Side-chain swaps in a nanobody against an Actinokineospora carrier domain

The surface this nanobody covers brings together the two ends of its target, a carrier domain-containing protein from Actinokineospora. It takes in the charged start of the first helix, parts of neighboring helices and a largely hydrophobic C-terminal tail.

Target sequence: MRDKVREFVVAALADMNYDVGDVTGDSELGPAGLDMESLGMAELAVRVEDEFGVAFDDEEAEGLALMTLDEYAAAVVARLPVVEASA

Starting nanobody: EVQLVESGGGLVQAGGSLRLFCAASGFTISDYESAWLRQAPGKRREWVADIADDGSINYADSVKDRFTISRDNAKNTVSLQMNSLKPEDTAIYFCARLPQPEIGSLDSGEDGQGYWGQGTQVTVSS

Predicted complex (target, then binder):
Amino acid sequence: MRDKVREFVVAALADMNYDVGDVTGDSELGPAGLDMESLGMAELAVRVEDEFGVAFDDEEAEGLALMTLDEYAAAVVARLPVVEASA
Amino acid sequence: EVQLVESGGGLVQAGGSLRLFCAASGFTISDYESAWLRQAPGKRREWVADIADDGSINYADSVKDRFTISRDNAKNTVSLQMNSLKPEDTAIYFCARLPQPEIGSLDSGEDGQGYWGQGTQVTVSS
């Protein structure tokens, strides 16, 4: 699942015209890597929330911009909608 | 009905090992992606590892090379072998069936529904 989320994120970044040619799971979203703008981070979040049914709060959104792609994908998997199974 | 029952948790000293088990019923575990998640008190739920329906495996960097996820399709179980345990591994560990949005038609929402179990406590003392 983490790899599927990362693949979706890379495709979304390419669709938003970011340069993803040298991107790996270790690539950072922030100034040391892709240097994404706040509008780009917001657009990515909307696409991810729509595709995977996840939600990020405002405090999380600031931390997400400091993540690598693999860290971002892991954060998405941790928030996938799950319900308590029957006991 | 979907059930996920975790077991194998306990108290262990740092450097020790534990093996967690997840027994699934009400669905075929190999048709879904399975994950181990964990949550320590006062912290957000954290992804630990997942195993896809095709058998592809991913680990969080914090547990890579120490933890091994595996699936036994004949027993309908998922396991997590945890070696070289550290105090920061202390948490409740949950087995989860991950949601499958790609399966979802409006009428089949429960077939694409993600589930998690009650959790099993792992405590690593220093």

None of these binders has been made or assayed, so every structure and binding effect is a prediction. Residues are numbered sequentially along each chain, without an antibody numbering scheme.

In the starting model, binder residues E33, D50 and N58 surround target residues M1 to K4. In the binder's CDR3 loop, L98 lies against target M1 and L80, and P99 against target L80 and P81. Binder residues 113 to 116 run along the tail. This nanobody is the initial working design. Each variant is built on the working design and replaces it only if the calculation prefers the variant.

The first variant swaps E to R at position 33, D to Q at position 50 and Y to V at position 115. Predicted binding is far weaker, and no reliable complex emerges. Binder E33 in CDR1 forms a salt bridge with target K4, binder D50 in CDR2 hydrogen-bonds to the backbone of target M1 and R2, and binder Y115 covers target V83 and A85. Losing two acids beside a positive patch is a plausible cause, though the smaller valine may contribute.

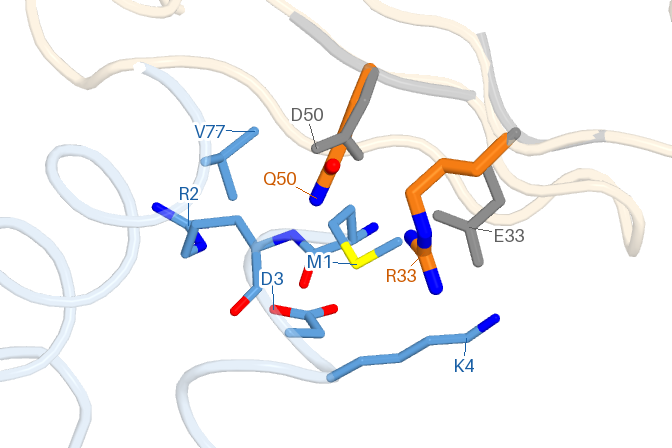
E to R at position 33 and D to Q at position 50 on the earlier pose, with old side chains gray, new ones orange and target residues, including M1, R2 and K4, blue. These views use one predicted model apiece and draw its polar contacts as dashes; the text goes by what most predictions agree on, which may be fewer bonds.

The next variant combines A to D at position 52, P to L at position 101 and E to K at position 102. Predicted affinity rises. Binder P101 only grazes target E51, whereas L101 rests against target M1 and F52, suitable partners for a hydrophobic side chain. Binder D52 just reaches target K4, and position 102 has no lasting contact with either residue. The leucine may explain the gain, but it is not tested alone. All three swaps enter the working design.

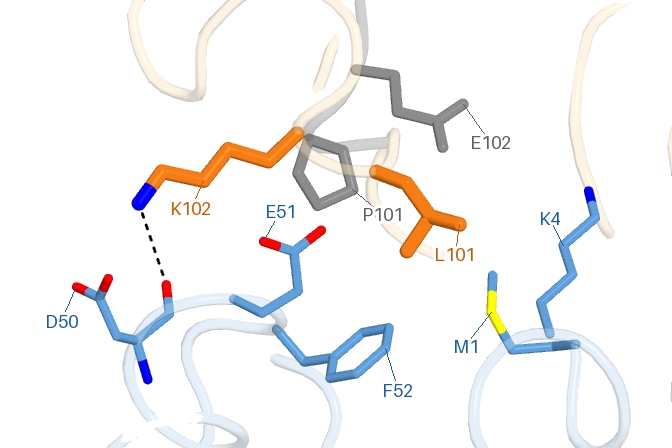
P to L at position 101 and E to K at position 102, with target M1, K4, E51 and F52.

Swapping E to Q at position 33, N to V at position 58 and Y to I at position 115 is strongly disfavored by the calculation. The variant cannot be placed with confidence, so only the old contacts offer clues. Glutamine lacks the charge that pairs with target K4, valine has no polar group for target D3, and isoleucine offers the tail less surface than tyrosine.

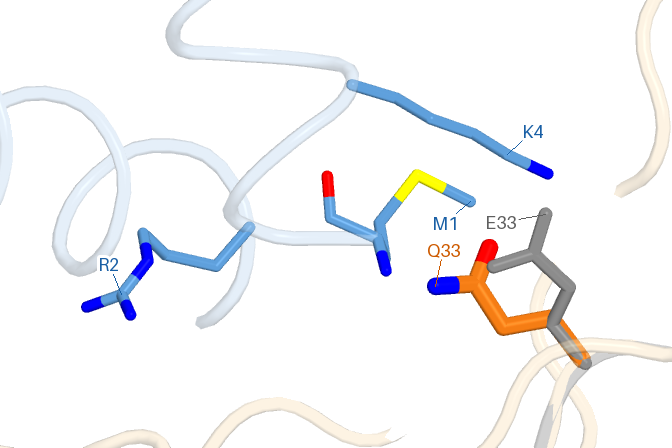
E to Q at position 33 on the earlier pose, beside target M1, R2 and K4.

With N to R at position 58, K to R at position 102 and Y to L at position 115, the design is far inferior by the score. Its binding geometry is uncertain. Binder N58 hydrogen-bonds to target M1 and D3 and touches target R2, so an arginine there may meet crowding and repulsion. Losing the ring over the tail could also matter.

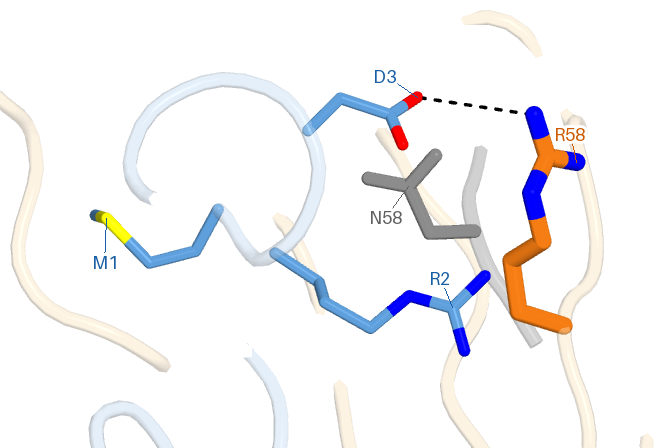
N to R at position 58, with target M1, R2 and D3.

Another variant carries N to S at position 58, L to M at position 98 and L to F at position 101. Predicted affinity falls. Binder S58 only brushes target D3. Binder M98 keeps target L80, and F101 meets target F52 and L80, but both lose target M1. Binder W47 also loses its packing against target A74 and A78, and binder D50 its bond to target R2. Uncovering M1 may be part of the cost.

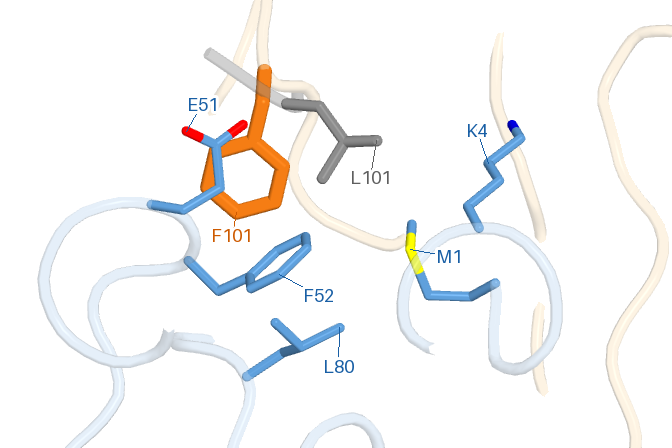
L to F at position 101, with target M1, F52 and L80.

A single swap, P to M at position 99, is expected to hurt greatly. The binder's proline sits against target L80 and P81, and the methionine variant yields no dependable pose. Proline restricts the backbone, so it may help shape this particular version of CDR3.

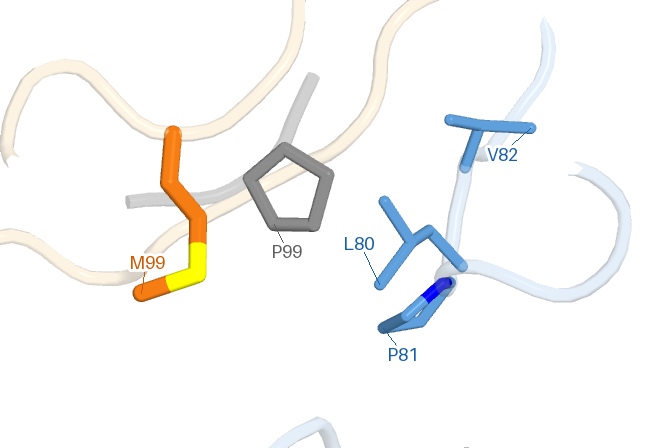
P to M at position 99 on the earlier pose, near target L80, P81 and V82.

Next come D to R at position 53, L to V at position 101 and G to Q at position 114. Predicted binding is much weaker, with no clear placement. Binder D53 has no stable contact at this stage, while binder G114 pairs backbone to backbone with target V83. A side chain at 114 might disturb that pairing, and the shorter valine might not reach target M1 and F52.

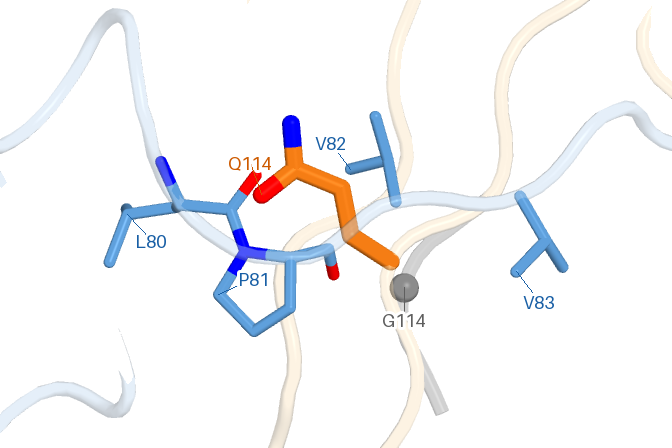
G to Q at position 114 on the earlier pose, along target L80 to V83.

For L to F at position 98, L to P at position 101 and K to E at position 102, predicted affinity falls steeply. No convincing complex is found. Two swaps restore starting residues, removing the leucine that covers target M1 and F52, while the third adds bulk beside target M1 and L80. Their effects cannot be separated here.

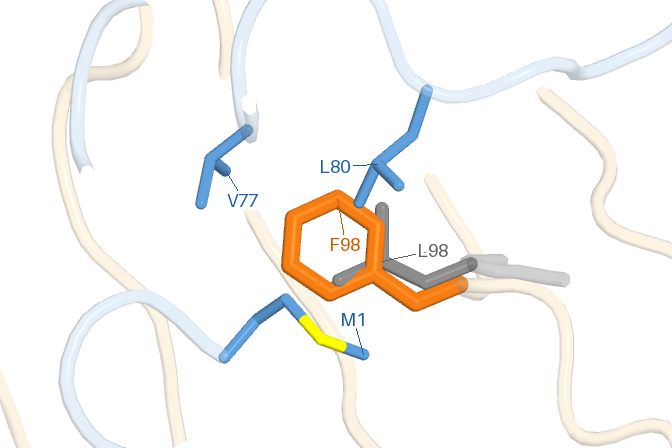
L to F at position 98, with target M1, V77 and L80.

The combination of D to Y at position 53, N to R at position 58 and L to K at position 98 is heavily disfavored by the calculation. The new contacts are unresolved. In the old pose, lysine would bring a charge against hydrophobic target M1 and L80, and arginine would again neighbor target R2.

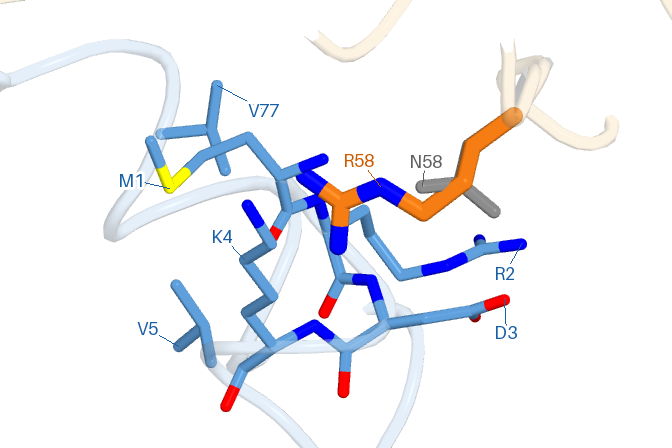
N to R at position 58 on the earlier pose, near target M1, R2 and D3.

Swapping D to R at position 53, N to K at position 58 and P to F at position 99 makes predicted binding far weaker. Without a trustworthy pose, the suspects are added positive charge near target R2 and K4, and a bulky ring where proline meets target L80 and P81.

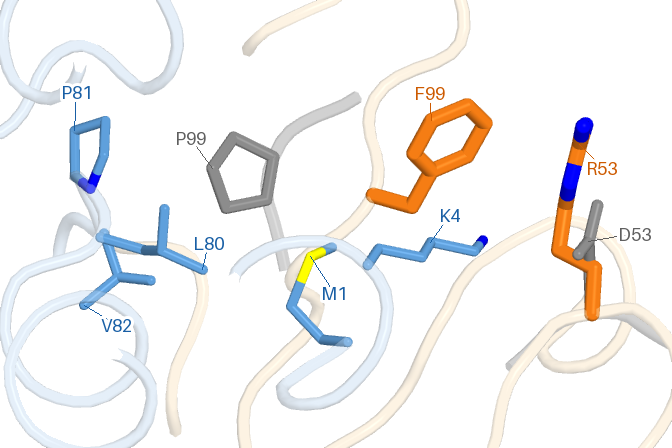
P to F at position 99 and D to R at position 53 on the earlier pose, with target K4, L80 and P81.

A variant with N to L at position 58, Y to F at position 59 and L to G at position 98 is far inferior by the score. It has no well-defined position on the target. Leucine cannot make asparagine's side-chain hydrogen bonds, and glycine leaves nothing to cover target M1 and L80. Binder Y59 only skims target R2, so its swap probably matters less.

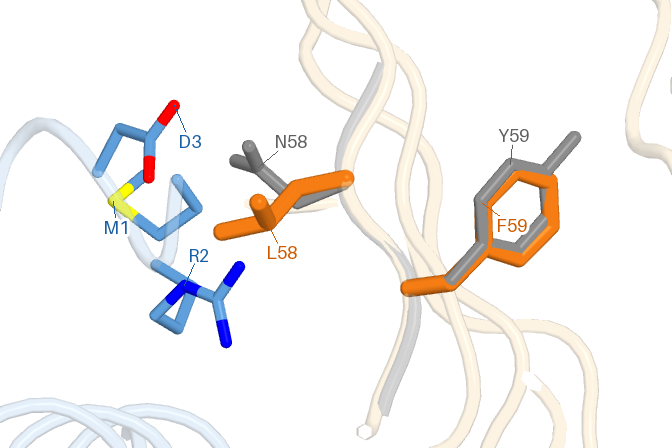
N to L at position 58 and Y to F at position 59 on the earlier pose, with target M1, R2 and D3.

On its own, E to D at position 33 is expected to help. The shorter acid keeps the salt bridge with target K4 and the packing against target M1, but gives up its hydrogen bond to the M1 backbone. Binder D52 now bonds to that backbone, and binder D53 gains a salt bridge with target K4. Removing one methylene seems to let neighboring acids close in. D33 joins the working design.

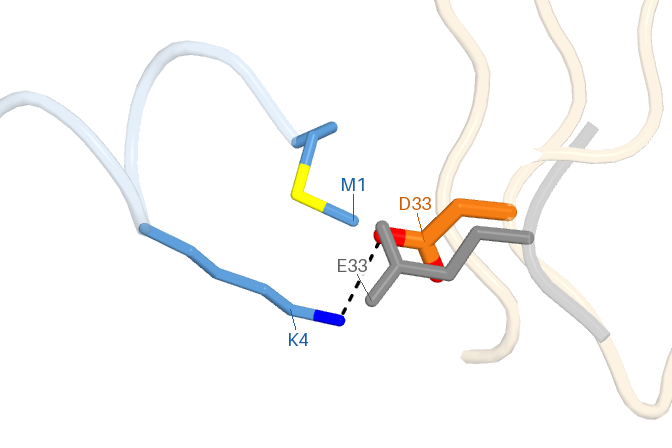
E to D at position 33, with target M1 and K4.

The following variant has D to E at position 52, Y to A at position 59 and L to D at position 101. Predicted affinity falls sharply. Binder E52 keeps the bond to target M1 but loses the salt bridge with K4, and binder N58 loses its bond to target D3. Position 59 still only grazes target R2. Binder D101 gives up leucine's packing against target M1, K4 and F52, suggesting that a small acid suits this patch poorly.

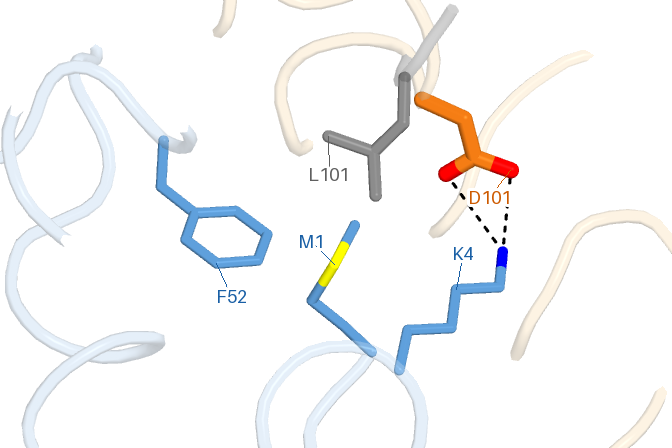
L to D at position 101, with target M1, K4 and F52.

Taken alone, L to F at position 98 is disfavored by the calculation. The ring retains target M1 and L80 and adds target V77, so the contacts do not explain the loss. Touching more of the target need not mean fitting it better.

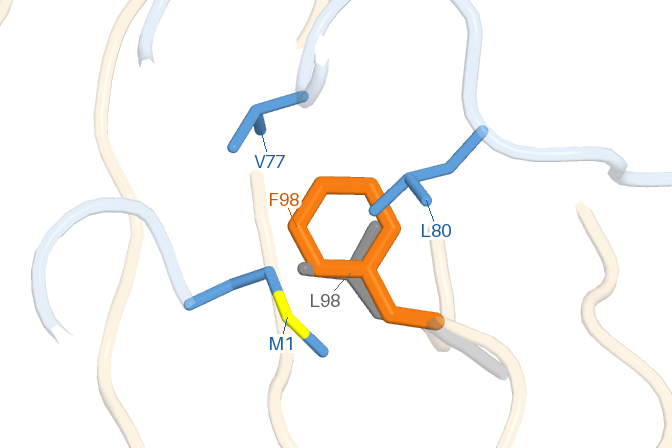
L to F at position 98, among target M1, V77 and L80.

With N to Y at position 58, L to W at position 98 and G to I at position 114, predicted binding is much weaker. The model settles on no credible arrangement. All three swaps add bulk, which may crowd target R2 and D3, M1 and L80, and V83, respectively.

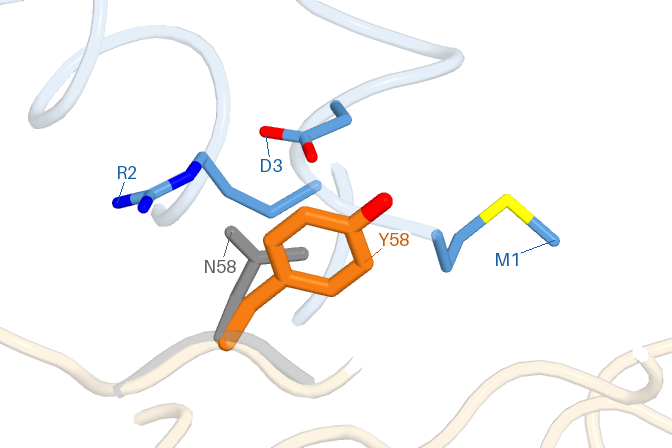
N to Y at position 58 on the earlier pose, beside target M1, R2 and D3.

Together, D to A at position 52, N to K at position 58 and I to V at position 103 are expected to hurt badly. Binder A52 loses both the bond to target M1 and the salt bridge with K4. Binder K58 trades asparagine's hydrogen bonds for a salt bridge with target D3, but sits close to the like charge of target R2. Position 103 has no lasting contact either way. The new ion pair apparently cannot offset the costs.

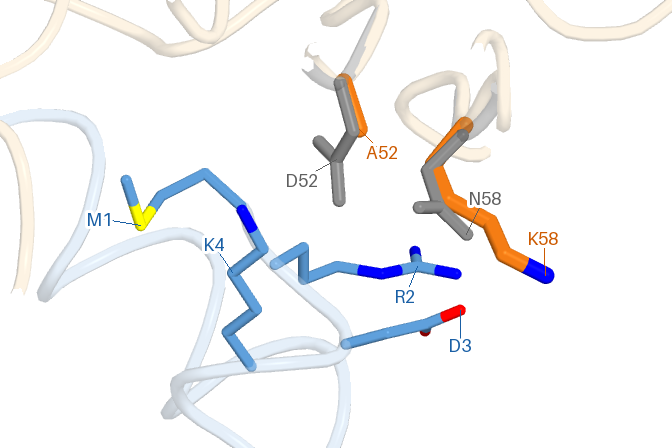
N to K at position 58 and D to A at position 52, with target M1 to K4.

A further variant swaps N to S at position 58, P to M at position 99 and L to Y at position 101. It is superior by the score. Binder Y101 keeps target M1, K4 and F52, and adds packing and a hydrogen bond with target E51. Binder M99 covers target L80 and P81 as proline does, while S58 bonds to target D3 but lets go of R2. Elsewhere, binder I103 gains target E7 and binder W47 loses target A78. Tyrosine is a plausible source of the gain, since M99 alone and S58 in other company fare poorly earlier, but the background has changed and no variant isolates it. All three swaps are kept.

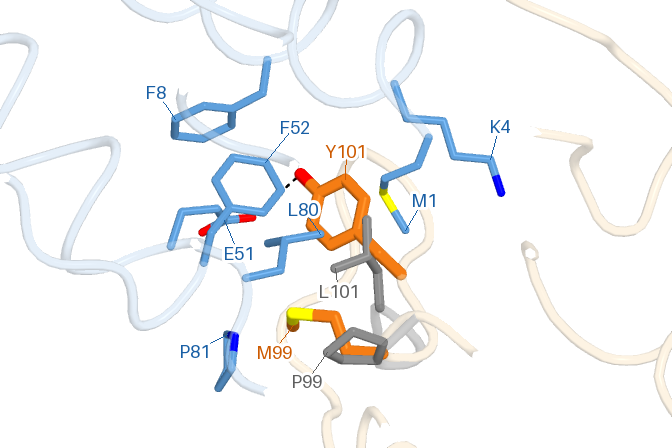
L to Y at position 101 and P to M at position 99, with target M1, K4, E51, F52, L80 and P81.

This variant is the best of the series, differing from the start by D33, D52, S58, M99, Y101 and K102. Its predicted binding is far stronger than the starting nanobody's, and its interface is modelled with moderate confidence.

Final nanobody: EVQLVESGGGLVQAGGSLRLFCAASGFTISDYDSAWLRQAPGKRREWVADIDDDGSISYADSVKDRFTISRDNAKNTVSLQMNSLKPEDTAIYFCARLMQYKIGSLDSGEDGQGYWGQGTQVTVSS

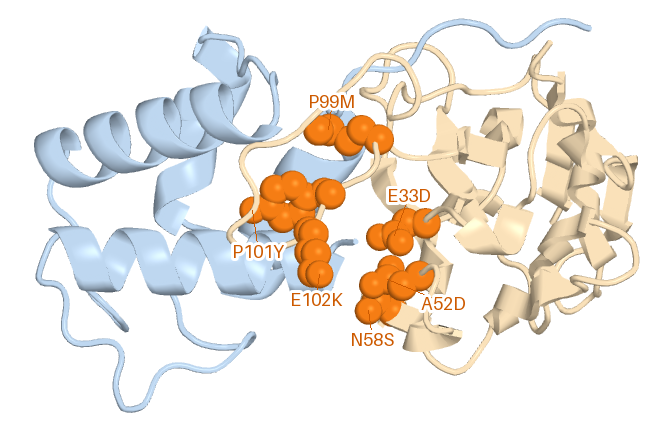
The whole final complex, with the target pale blue, the binder pale orange and side chains that differ from the start as orange spheres.

Against this target, the predictions favor short acids at binder positions 33, 50, 52 and 53, gathered around target K4 and the backbone of M1 and R2. They favor leucine at binder position 98 against target M1 and L80, and at position 101 a sizable side chain that covers target M1 and F52, with tyrosine also bonding to E51. Binder position 58 appears to suit a small polar residue facing target D3, while position 99 takes proline or, in the final context, methionine.

The modelled interface also rests on binder R44 against target D57, E59 and E60, on binder W47 against target R2, A74 and V77, and on the binder's first residues and G114, Y115 and W116 along the tail. The calculation disfavors extra bulk at position 98. On the less direct evidence of combined swaps, it also argues against positive charge near the target's N-terminus, charged residues at binder positions 98 and 101, and replacing binder G114 or Y115.